# A minibinder on the helical face of MraZ, mutation by mutation

The target is MraZ, a bacterial transcriptional regulator, here from Candidatus Glassbacteria. The binder covers a surface built mainly from the target's helices and the loops beside them. Its center is greasy: Leu37, Leu66, Phe69, Trp73, Leu134, Ile139 and Phe143. Charged residues surround that center, with Arg35, Lys75, Arg120 and Arg127 supplying positive charge and Glu72, Asp138 and Glu141 negative charge.

Target sequence: MKHWGRVTNSLDSKGRVSLPPRFRVAGVESYVLNRGLDGCLYLYTPEQYEKTLETLHNLPGNKKNLRFFMREWTKHTTDVVPDKQNRILISKELLELAGLKKEVIFQGANERVEIWDPERQEQYTRRFHEEQALTFEDIAEIFD

The starting binder is a 66-residue minibinder, and its first two helices do most of the work. In helix 2, Phe33, Phe37 and Phe40 lie over the greasy center. In helix 1, Arg13 pairs with the target's Asp138, while Asp19 and Glu23 pair with its Arg127. Asp29, at helix 2, pairs with the target's Lys75.

Starting binder sequence: MSKEERKEKKEERAKQAVDFFKEIEKDEDTEKFFVGFISFLMDDEDEVIDFFEENGLDYLIDYLNQ

Here is the predicted structure of the unmutated complex.
């Protein structure tokens, strides 16, 4: 069995899902949720999100293309504040972009948490080996 | 990393993105996101155009003119 820090929870009728305890960060009241590169969602602490933005802005290359991508990548980004029951609300737009229906997988991914529809993650795994994940870290290495 | 190795990695990542793009329901927002990502990744407009043409996605090229 793989130990990816993988937890499955269910969406309620309002689009809320419990944030697993292992991904709750002390002193963090609000998280950033946006579309991922590979059909999932990315969940960040504010510090993690700012580091990702800084990394992207410091990459060499065409700044016009970067600005265009950044606008489109962040277009549906939301702040999410866990409620008293540690549930986060996923916007209708982000639910649709990620194909989230009922079951939701939280996957630890180093400096972020990924949120997957189970069927979409299974299709992704069948097409690619685990080491071929589409990540900003790998992309940044290309620009090195 | 050599220039050729860098180009190969860019193409590999771009092809991964194509695979996901083709599997999801498309709307204008998703198309713009994908074009933005490919443009950012490949940097050179001629390379982006060639990539779209090679992958049967030339209908997306108009987004590059916005």
């Amino acid at each position: 069995m793989k130990h990816w820090g993988r937890v499955t929870n269910s969406l309620d009728s309002k689009g809320r899902v419990s944030l697993p305890p292992r991904f709750r960060v002390a002193g963090v009241e609000s998280y950033v949720l946006n579309r991922g590169l590979d059909g999932c969602l990315y969940l960040y602490t504010p510090e993690q999100y700012e580091k990702t933005l800084e990394t992207l802005h410091n990459l060499p290359g065409n700044k016009k293309n970067l600005r265009f991508f950044m606008r489109e990548w962040t277009k549906h980004t939301t702040d999410v504040v866990p409620d008293k029951q540690n549930r986060i609300l996923i916007s209708k737009e982000l639910l649709e972009l990620a194909g989230l229906k009922k079951e939701v997988i939280f996957q630890g991914a180093n400096e972020r948490v990924e949120i997957w529809d189970p069927e979409r993650q299974e299709q992704y795994t069948r097409r690619f080996h685990e080491e071929q994940a589409l990540t900003f870290e790998d992309i940044a290495e290309i620009f090195d | 990393m050599s220039k050729e190795e860098r180009k190969e990695k860019k193409e590999e990542r771009a092809k991964q993105a194509v695979d996901f793009f083709k599997e999801i329901e498309k709307d204008e927002d998703t198309e713009k996101f994908f074009v933005g990502f490919i443009s950012f990744l490949m940097d050179d407009e001629d390379e982006v155009i060639d990539f779209f043409e090679e992958n049967g996605l030339d209908y997306l090229i108009d987004y590059l003119n916005q």

Every statement about binding here is a computed prediction, and the structures are models too; nothing was measured.

## 1. Ala17 to Leu and Phe37 to Glu

In helix 1, Ala17 only grazed the target's Leu134. In helix 2, Phe37 was buried against the target's Leu37, Phe69, Leu134 and Ile139. This double mutant changed both.

Together, the mutations likely disfavored complex formation, so the starting design remained the running best. The new side chains could not be placed reliably. A probable reason is that Glu37 set a negative charge among nonpolar target residues, though the share due to Leu17 is unknown.

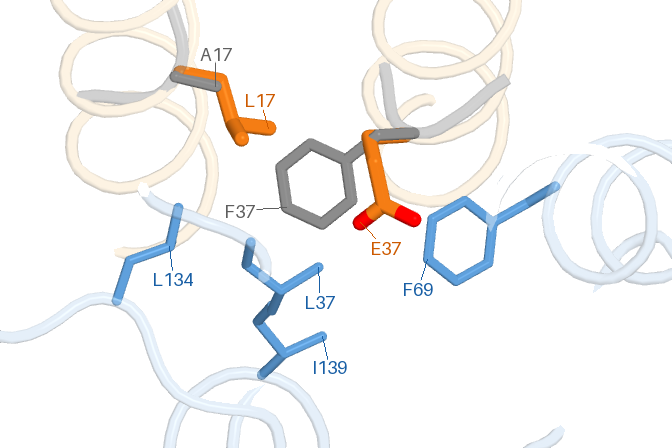
Close-up of Phe37 to Glu and Ala17 to Leu, laid onto the earlier design's pose, with the old side chains gray, the new ones orange and the target's Leu37, Phe69, Leu134 and Ile139 blue. These views use one predicted model apiece and draw its polar contacts as dashes; only those that persist from model to model count as bonds in the text.

## 2. Phe33 to Tyr

Phe33, in helix 2, packed against the target's Arg35, Leu37, Phe69, Glu72 and Trp73. The mutation kept the aromatic ring and added a hydroxyl.

According to the prediction, Phe33 to Tyr made the binder worse at holding the target, and the running best did not change. The model gave no dependable position for Tyr33. The added polar group may have suited this mostly nonpolar contact poorly.

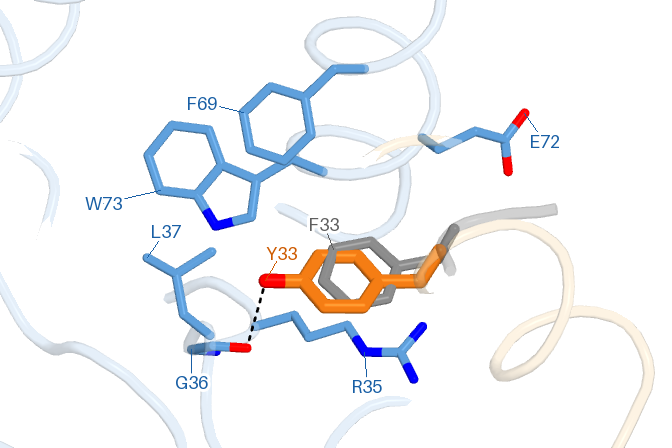
Close-up of Phe33 to Tyr with the target's Arg35, Gly36, Leu37, Phe69, Glu72 and Trp73.

## 3. Met1 to Arg and Phe33 to Lys

Met1, in the loop at the start of the chain, made slight contact with the target's Glu141. Phe33 still had the contacts described above. This mutant placed a positive charge at each position.

With both mutations, the binder was predicted to grip the target worse, and the starting design was kept. Neither new residue had a trustworthy modelled contact. Lys33 probably gave up nonpolar contact with Phe69 and Trp73, but the two effects cannot be separated.

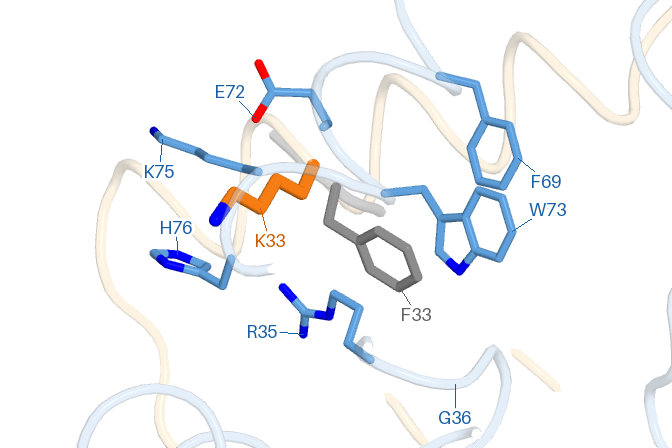
Close-up of Phe33 to Lys, laid onto the earlier design's pose, with the target's Arg35, Gly36, Phe69, Glu72, Trp73, Lys75 and His76.

## 4. Lys9 to Asn

Lys9, in helix 1, rested against the target's Ile142. Asn is shorter and carries no charge.

The mutation likely disfavored complex formation, and it was not carried forward. Where Asn9 would sit was left unsettled by the model. The shorter side chain may simply have covered less of Ile142.

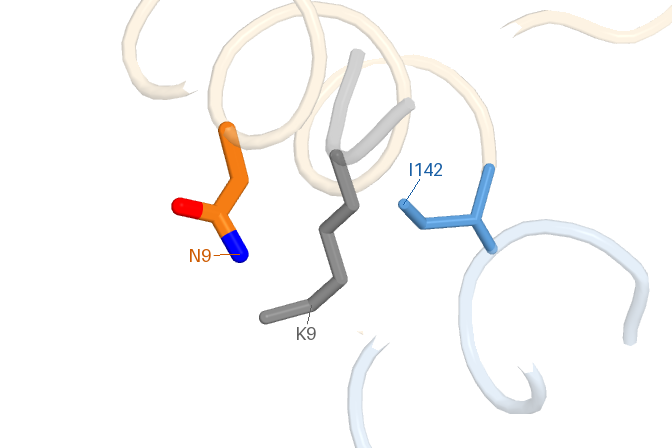
Close-up of Lys9 to Asn with the target's Ile142.

## 5. Gly36 to Gln, Phe37 to Ile and Asp43 to Val

Gly36, in helix 2, lay at the edge of contact with the target's Asn65, Phe68 and Phe69. Phe37 sat in the greasy center. Asp43, in the loop after helix 2, touched the target's Gly61 and Asn62; its side chain hydrogen-bonded to the backbone of Asn62, and its own backbone bonded to Asn65.

According to the prediction, the triple mutant was worse at holding the target, so the starting design still stood. None of the three replacements had a clear modelled position. Val43 could not have kept the side-chain hydrogen bond to Asn62, which may have contributed, but the three changes cannot be told apart.

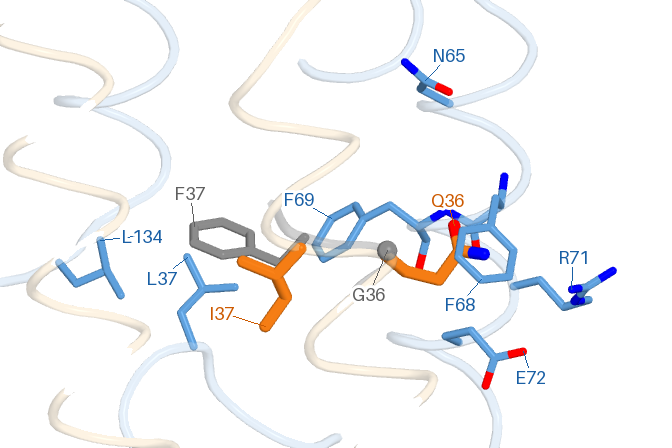
Close-up of Phe37 to Ile and Gly36 to Gln, laid onto the earlier design's pose, with the target's Leu37, Asn65, Phe68, Phe69, Arg71, Glu72 and Leu134.

## 6. Lys9 to Met, Phe20 to Tyr and Phe37 to Ile

Lys9 again started against the target's Ile142, and Phe37 against Leu37, Phe69, Leu134 and Ile139. Phe20, in helix 1, packed against the target's Asp38, Tyr124 and Phe128.

With these three mutations, the binder was predicted to grip the target worse, and none was retained. The new contacts could not be read with confidence. Ile37 is smaller than Phe and may have filled the greasy center less well, but the result belongs to the whole set.

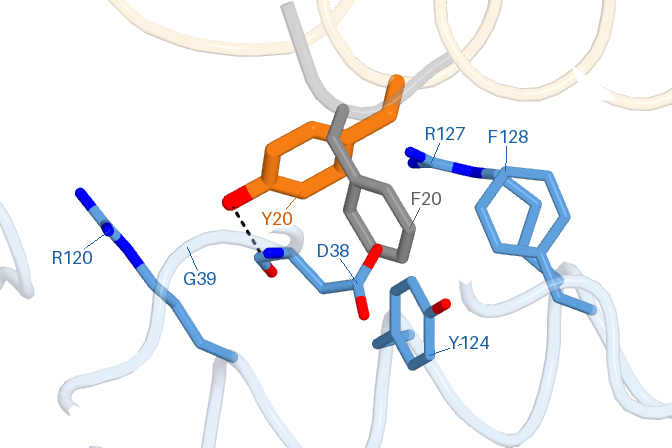
Close-up of Phe20 to Tyr with the target's Asp38, Gly39, Arg120, Tyr124, Arg127 and Phe128.

## 7. Glu23 to Ile, Ile24 to Gln and Leu64 to Tyr

Glu23, in helix 1, formed a salt bridge with the target's Arg127. Ile24, in the next loop, just reached the target's Arg120. Leu64, in a loop near the end of the chain, had no lasting contact.

The three mutations together likely favored complex formation, by a large margin, and this mutant became the running best. Ile23 packed against the target's Arg120 and Arg127. Gln24 hydrogen-bonded to Arg35 and touched Gly39 and Arg120, while Tyr64 hydrogen-bonded to Asn65 and lay against Phe68. Elsewhere, Lys9 gained a salt bridge with the target's Asp138, and Asp43 lost its contacts with Gly61 and Asn62. The new contacts may have outweighed the lost Glu23 salt bridge, but no single mutation can claim the gain.

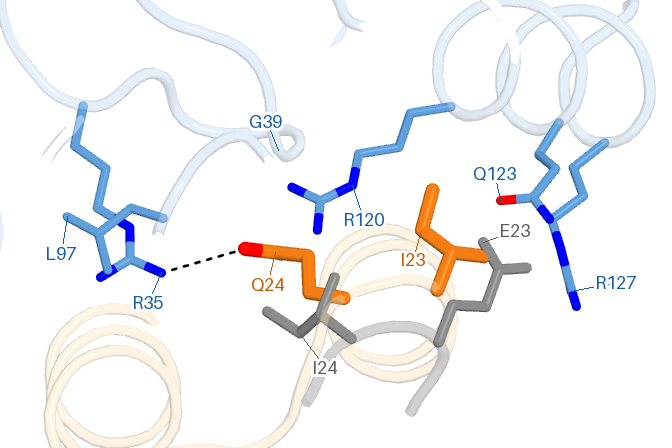
Close-up of Glu23 to Ile and Ile24 to Gln with the target's Arg35, Gly39, Leu97, Arg120, Gln123 and Arg127.

## 8. Lys32 to Asn

Lys32, in helix 2, packed against the target's Glu72, with the like-charged Lys75 nearby. Asn removed the positive charge.

According to the prediction, this mutation made the binder far worse at holding the target, and Lys32 was kept. Asn32 had no well-defined place in the model. Losing a positive charge beside Glu72 is the likeliest reason, even though it also removed a like charge near Lys75.

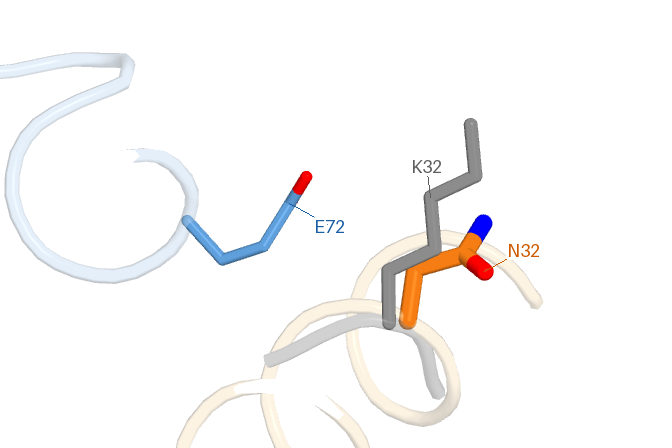
Close-up of Lys32 to Asn, laid onto the earlier design's pose, with the target's Glu72.

## 9. Tyr63 to Glu

Tyr63, in helix 4, had only a marginal contact with the target's Phe68.

With this mutation, the binder was predicted to grip the target about the same, and the running best kept Tyr63. Glu63 made no lasting contact. Asp43 regained its contacts with the target's Gly61 and Asn62, while Lys9 lost those with Asp138. A residue this far out on the edge probably has little influence.

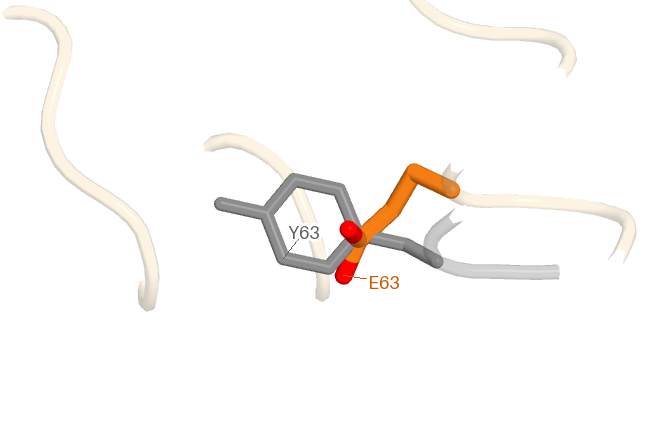
Close-up of Tyr63 to Glu, where no target residue is close enough to be drawn.

## 10. Lys10 to Arg, Phe33 to Tyr and Tyr63 to Ser

Lys10, in helix 1, packed against the target's Ile142. Phe33 now touched Arg35, Leu37, Phe69 and Trp73, and Tyr63 brushed Phe68.

The combination likely disfavored complex formation strongly, and the running best was unchanged. The three new side chains had no reliable modelled contacts. The hydroxyl of Tyr33 may again have been unwelcome, but this mutant alone cannot show that.

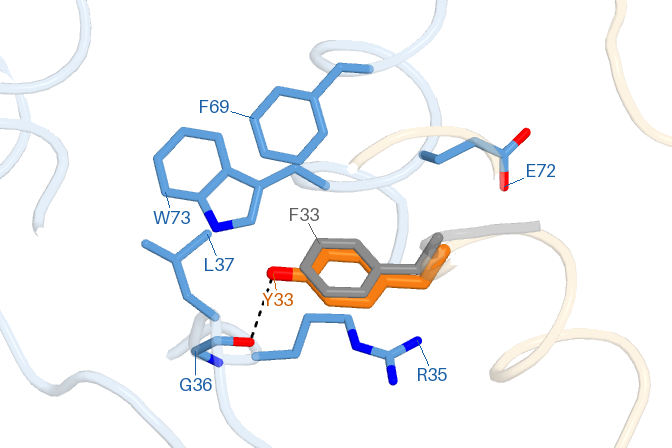
Close-up of Phe33 to Tyr with the target's Arg35, Gly36, Leu37, Phe69, Glu72 and Trp73.

## 11. Asp29 to His

Asp29, in helix 2, formed a salt bridge with the target's Lys75 and a hydrogen bond with His76, while its backbone bonded to Arg35.

According to the prediction, the mutation made the binder far worse at holding the target, so Asp29 stayed. The model did not settle on a position for His29. His cannot supply the negative charge that paired with Lys75, which probably explains much of the loss.

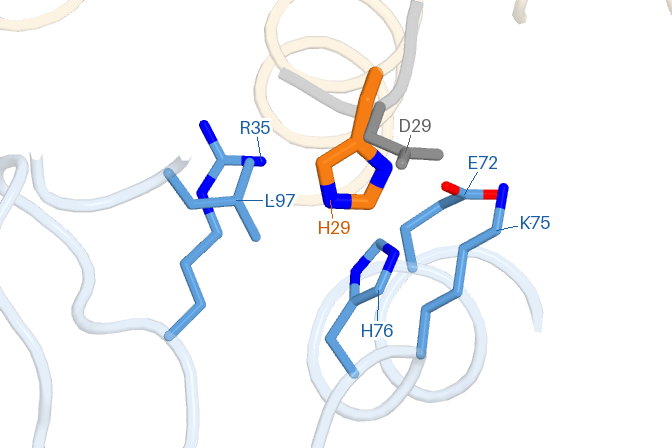
Close-up of Asp29 to His with the target's Arg35, Glu72, Lys75, His76 and Leu97.

## 12. Gln24 to Met and Lys32 to His

Gln24 hydrogen-bonded to the target's Arg35 and touched Gly39 and Arg120. Lys32 lay against Glu72.

With both mutations, the binder was predicted to grip the target worse, and neither was carried forward. Met24 touched the target's Asp38 and Gly39, without the hydrogen bond to Arg35; His32 still contacted Glu72. Nonpolar Met could not replace that hydrogen bond, and His is a weaker carrier of positive charge than Lys. Either change could account for the loss.

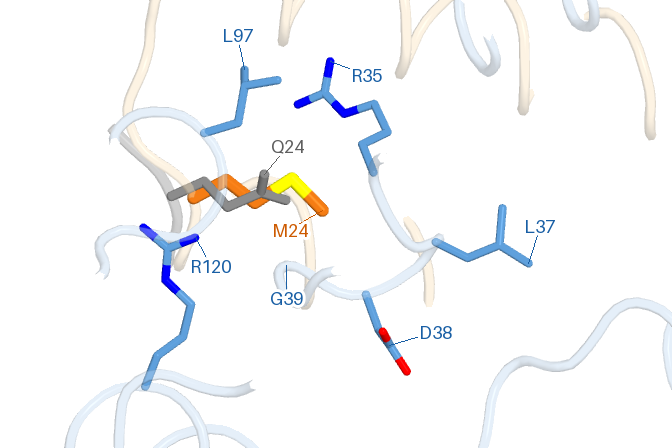
Close-up of Gln24 to Met with the target's Arg35, Leu37, Asp38, Gly39, Leu97 and Arg120.

## 13. Phe33 to Tyr

The mutation from the second mutant was now made alone in the running best, where Phe33 packed against the target's Arg35, Leu37, Phe69 and Trp73.

It likely disfavored complex formation by a wide margin, and Phe33 was retained. Tyr33 again lacked a reliable modelled position. As before, a polar hydroxyl in a largely nonpolar contact is a reasonable suspect.

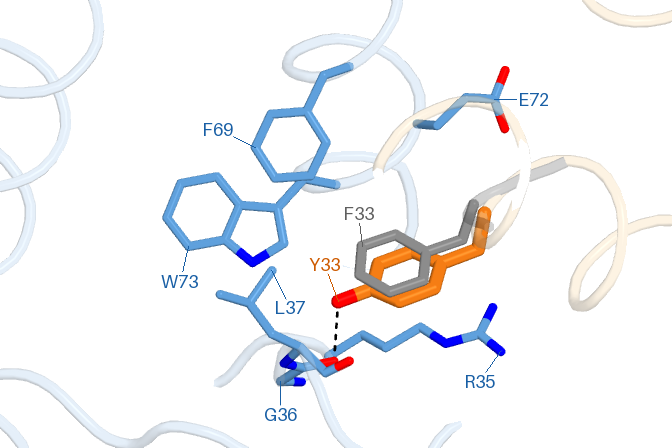
Close-up of Phe33 to Tyr with the target's Arg35, Gly36, Leu37, Phe69, Glu72 and Trp73.

## 14. Phe33 to Leu

The same Phe33 was exchanged for a smaller side chain, nonpolar but not aromatic.

According to the prediction, Phe33 to Leu made the binder better at holding the target, and the mutant became the running best. Leu33 packed against the target's Arg35, Phe69, Glu72 and Trp73, giving up Leu37. Arg13 lost its contact with Leu134, and Tyr64 its hydrogen bond to Asn65. The contacts therefore do not explain the gain, though a nonpolar side chain does suit Phe69 and Trp73.

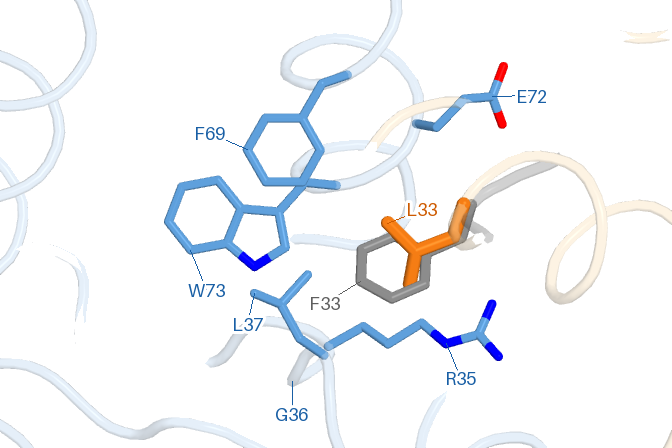
Close-up of Phe33 to Leu with the target's Arg35, Gly36, Leu37, Phe69, Glu72 and Trp73.

## 15. Lys32 to Ile and Tyr63 to Phe

Lys32 packed against the target's Glu72, and Tyr63 sat at the margin near Phe68.

With this pair of mutations, the binder was predicted to grip the target far worse, and the running best remained in place. Neither replacement could be located with confidence. Ile32 offered Glu72 no positive charge, a plausible cause, although Phe63 was changed at the same time.

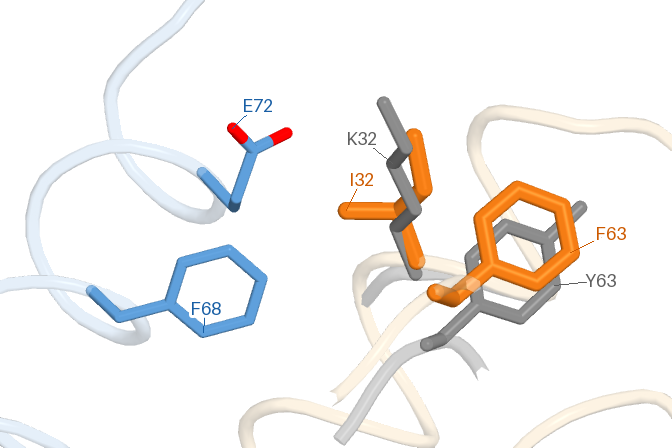
Close-up of Lys32 to Ile and Tyr63 to Phe with the target's Phe68 and Glu72.

## 16. Ser39 to Ala

Ser39, in helix 2, touched the target's Asn65 and hydrogen-bonded to it through its own backbone. Ala removed only the side-chain hydroxyl.

The mutation likely disfavored complex formation, and Ser39 was kept. Ala39 retained both the packing and the backbone hydrogen bond, so the contacts do not explain the loss.

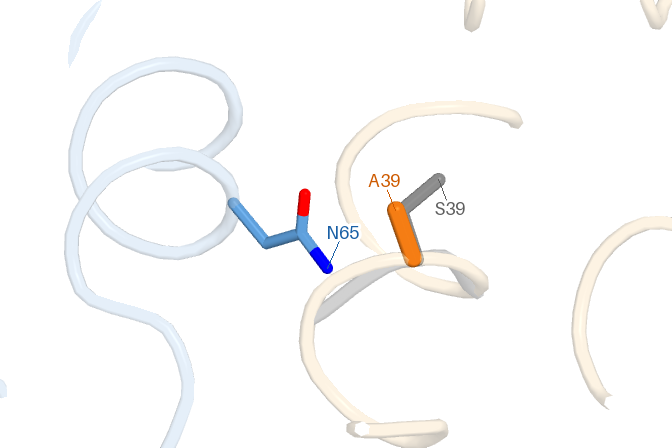
Close-up of Ser39 to Ala with the target's Asn65.

## 17. Gln16 to Ile and Phe20 to Ser

Gln16, in helix 1, packed against the target's Phe128. One turn along, Phe20 touched Leu37, Asp38, Tyr124 and Leu134.

According to the prediction, the pair made the binder better at holding the target, and the mutant became the running best. Ile16 reached the target's Tyr124, Phe128 and Leu134, while Ser20 kept only Asp38. Arg13 also regained contact with Leu134. Nonpolar Ile16 probably took over some of the ground Phe20 gave up, but the two effects were not separated.

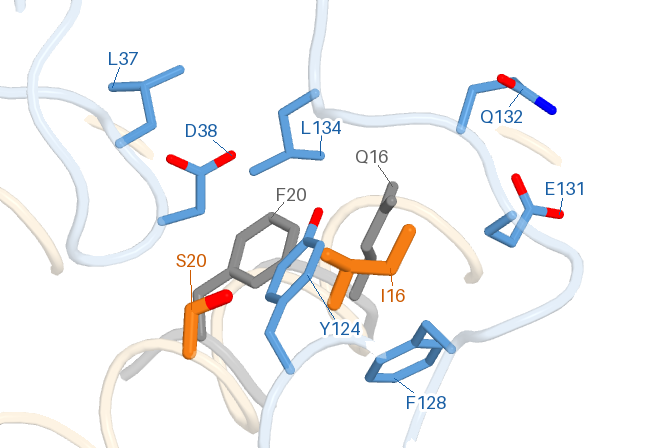
Close-up of Gln16 to Ile and Phe20 to Ser with the target's Leu37, Asp38, Tyr124, Phe128, Glu131, Gln132 and Leu134.

## The final design

This last mutant was the best overall, predicted to hold the target far better than the starting design. It carries Ile16, Ser20, Ile23, Gln24, Leu33 and Tyr64.

Final binder sequence: MSKEERKEKKEERAKIAVDSFKIQEKDEDTEKLFVGFISFLMDDEDEVIDFFEENGLDYLIDYYNQ

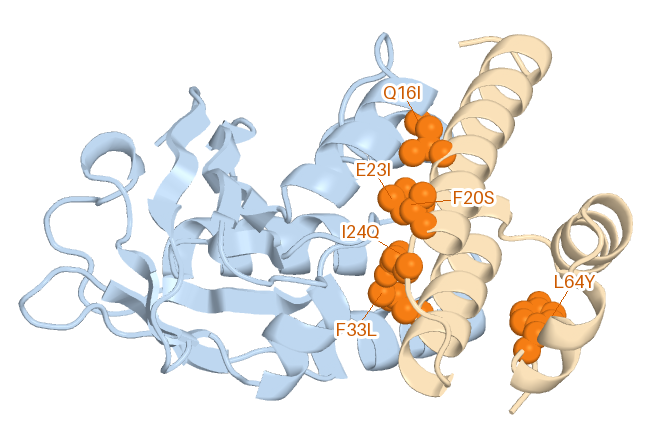
The whole final complex, with the target pale blue, the binder pale orange and the side chains that differ from the start shown as orange spheres.

## What this target wants from a binder

The predictions favor a nonpolar helix 2 over the target's greasy center. Position 33 gave the clearest lesson: Leu was preferred to Phe, and Tyr did worse each time, twice as the only change. Lys also fared worse there, though alongside another mutation. Position 37 seems to want Phe, since Glu and Ile appeared only in losing combinations. Phe40 touches the same center but was never varied.

Around that center, charge should match the target. Position 32 favors Lys beside Glu72: Asn alone was far worse, and His and Ile lost in combinations. Position 29 favors Asp, facing Lys75. In helix 1, Lys9 is preferred to Asn, while Arg13, paired with Asp138, was not tested.

Other preferences are less certain. Gln24 can hydrogen-bond to Arg35, and Ile16 gives nonpolar contact with Tyr124, Phe128 and Leu134, but both arrived with other mutations. So did Ile23, Tyr64 and Ser20. Ser39 is best left alone, for reasons the contacts do not reveal. Position 63 tolerated Glu and looks like a poor place to seek gains.

What to avoid, then, is a polar or charged group at position 33, and the loss of Lys32 or Asp29.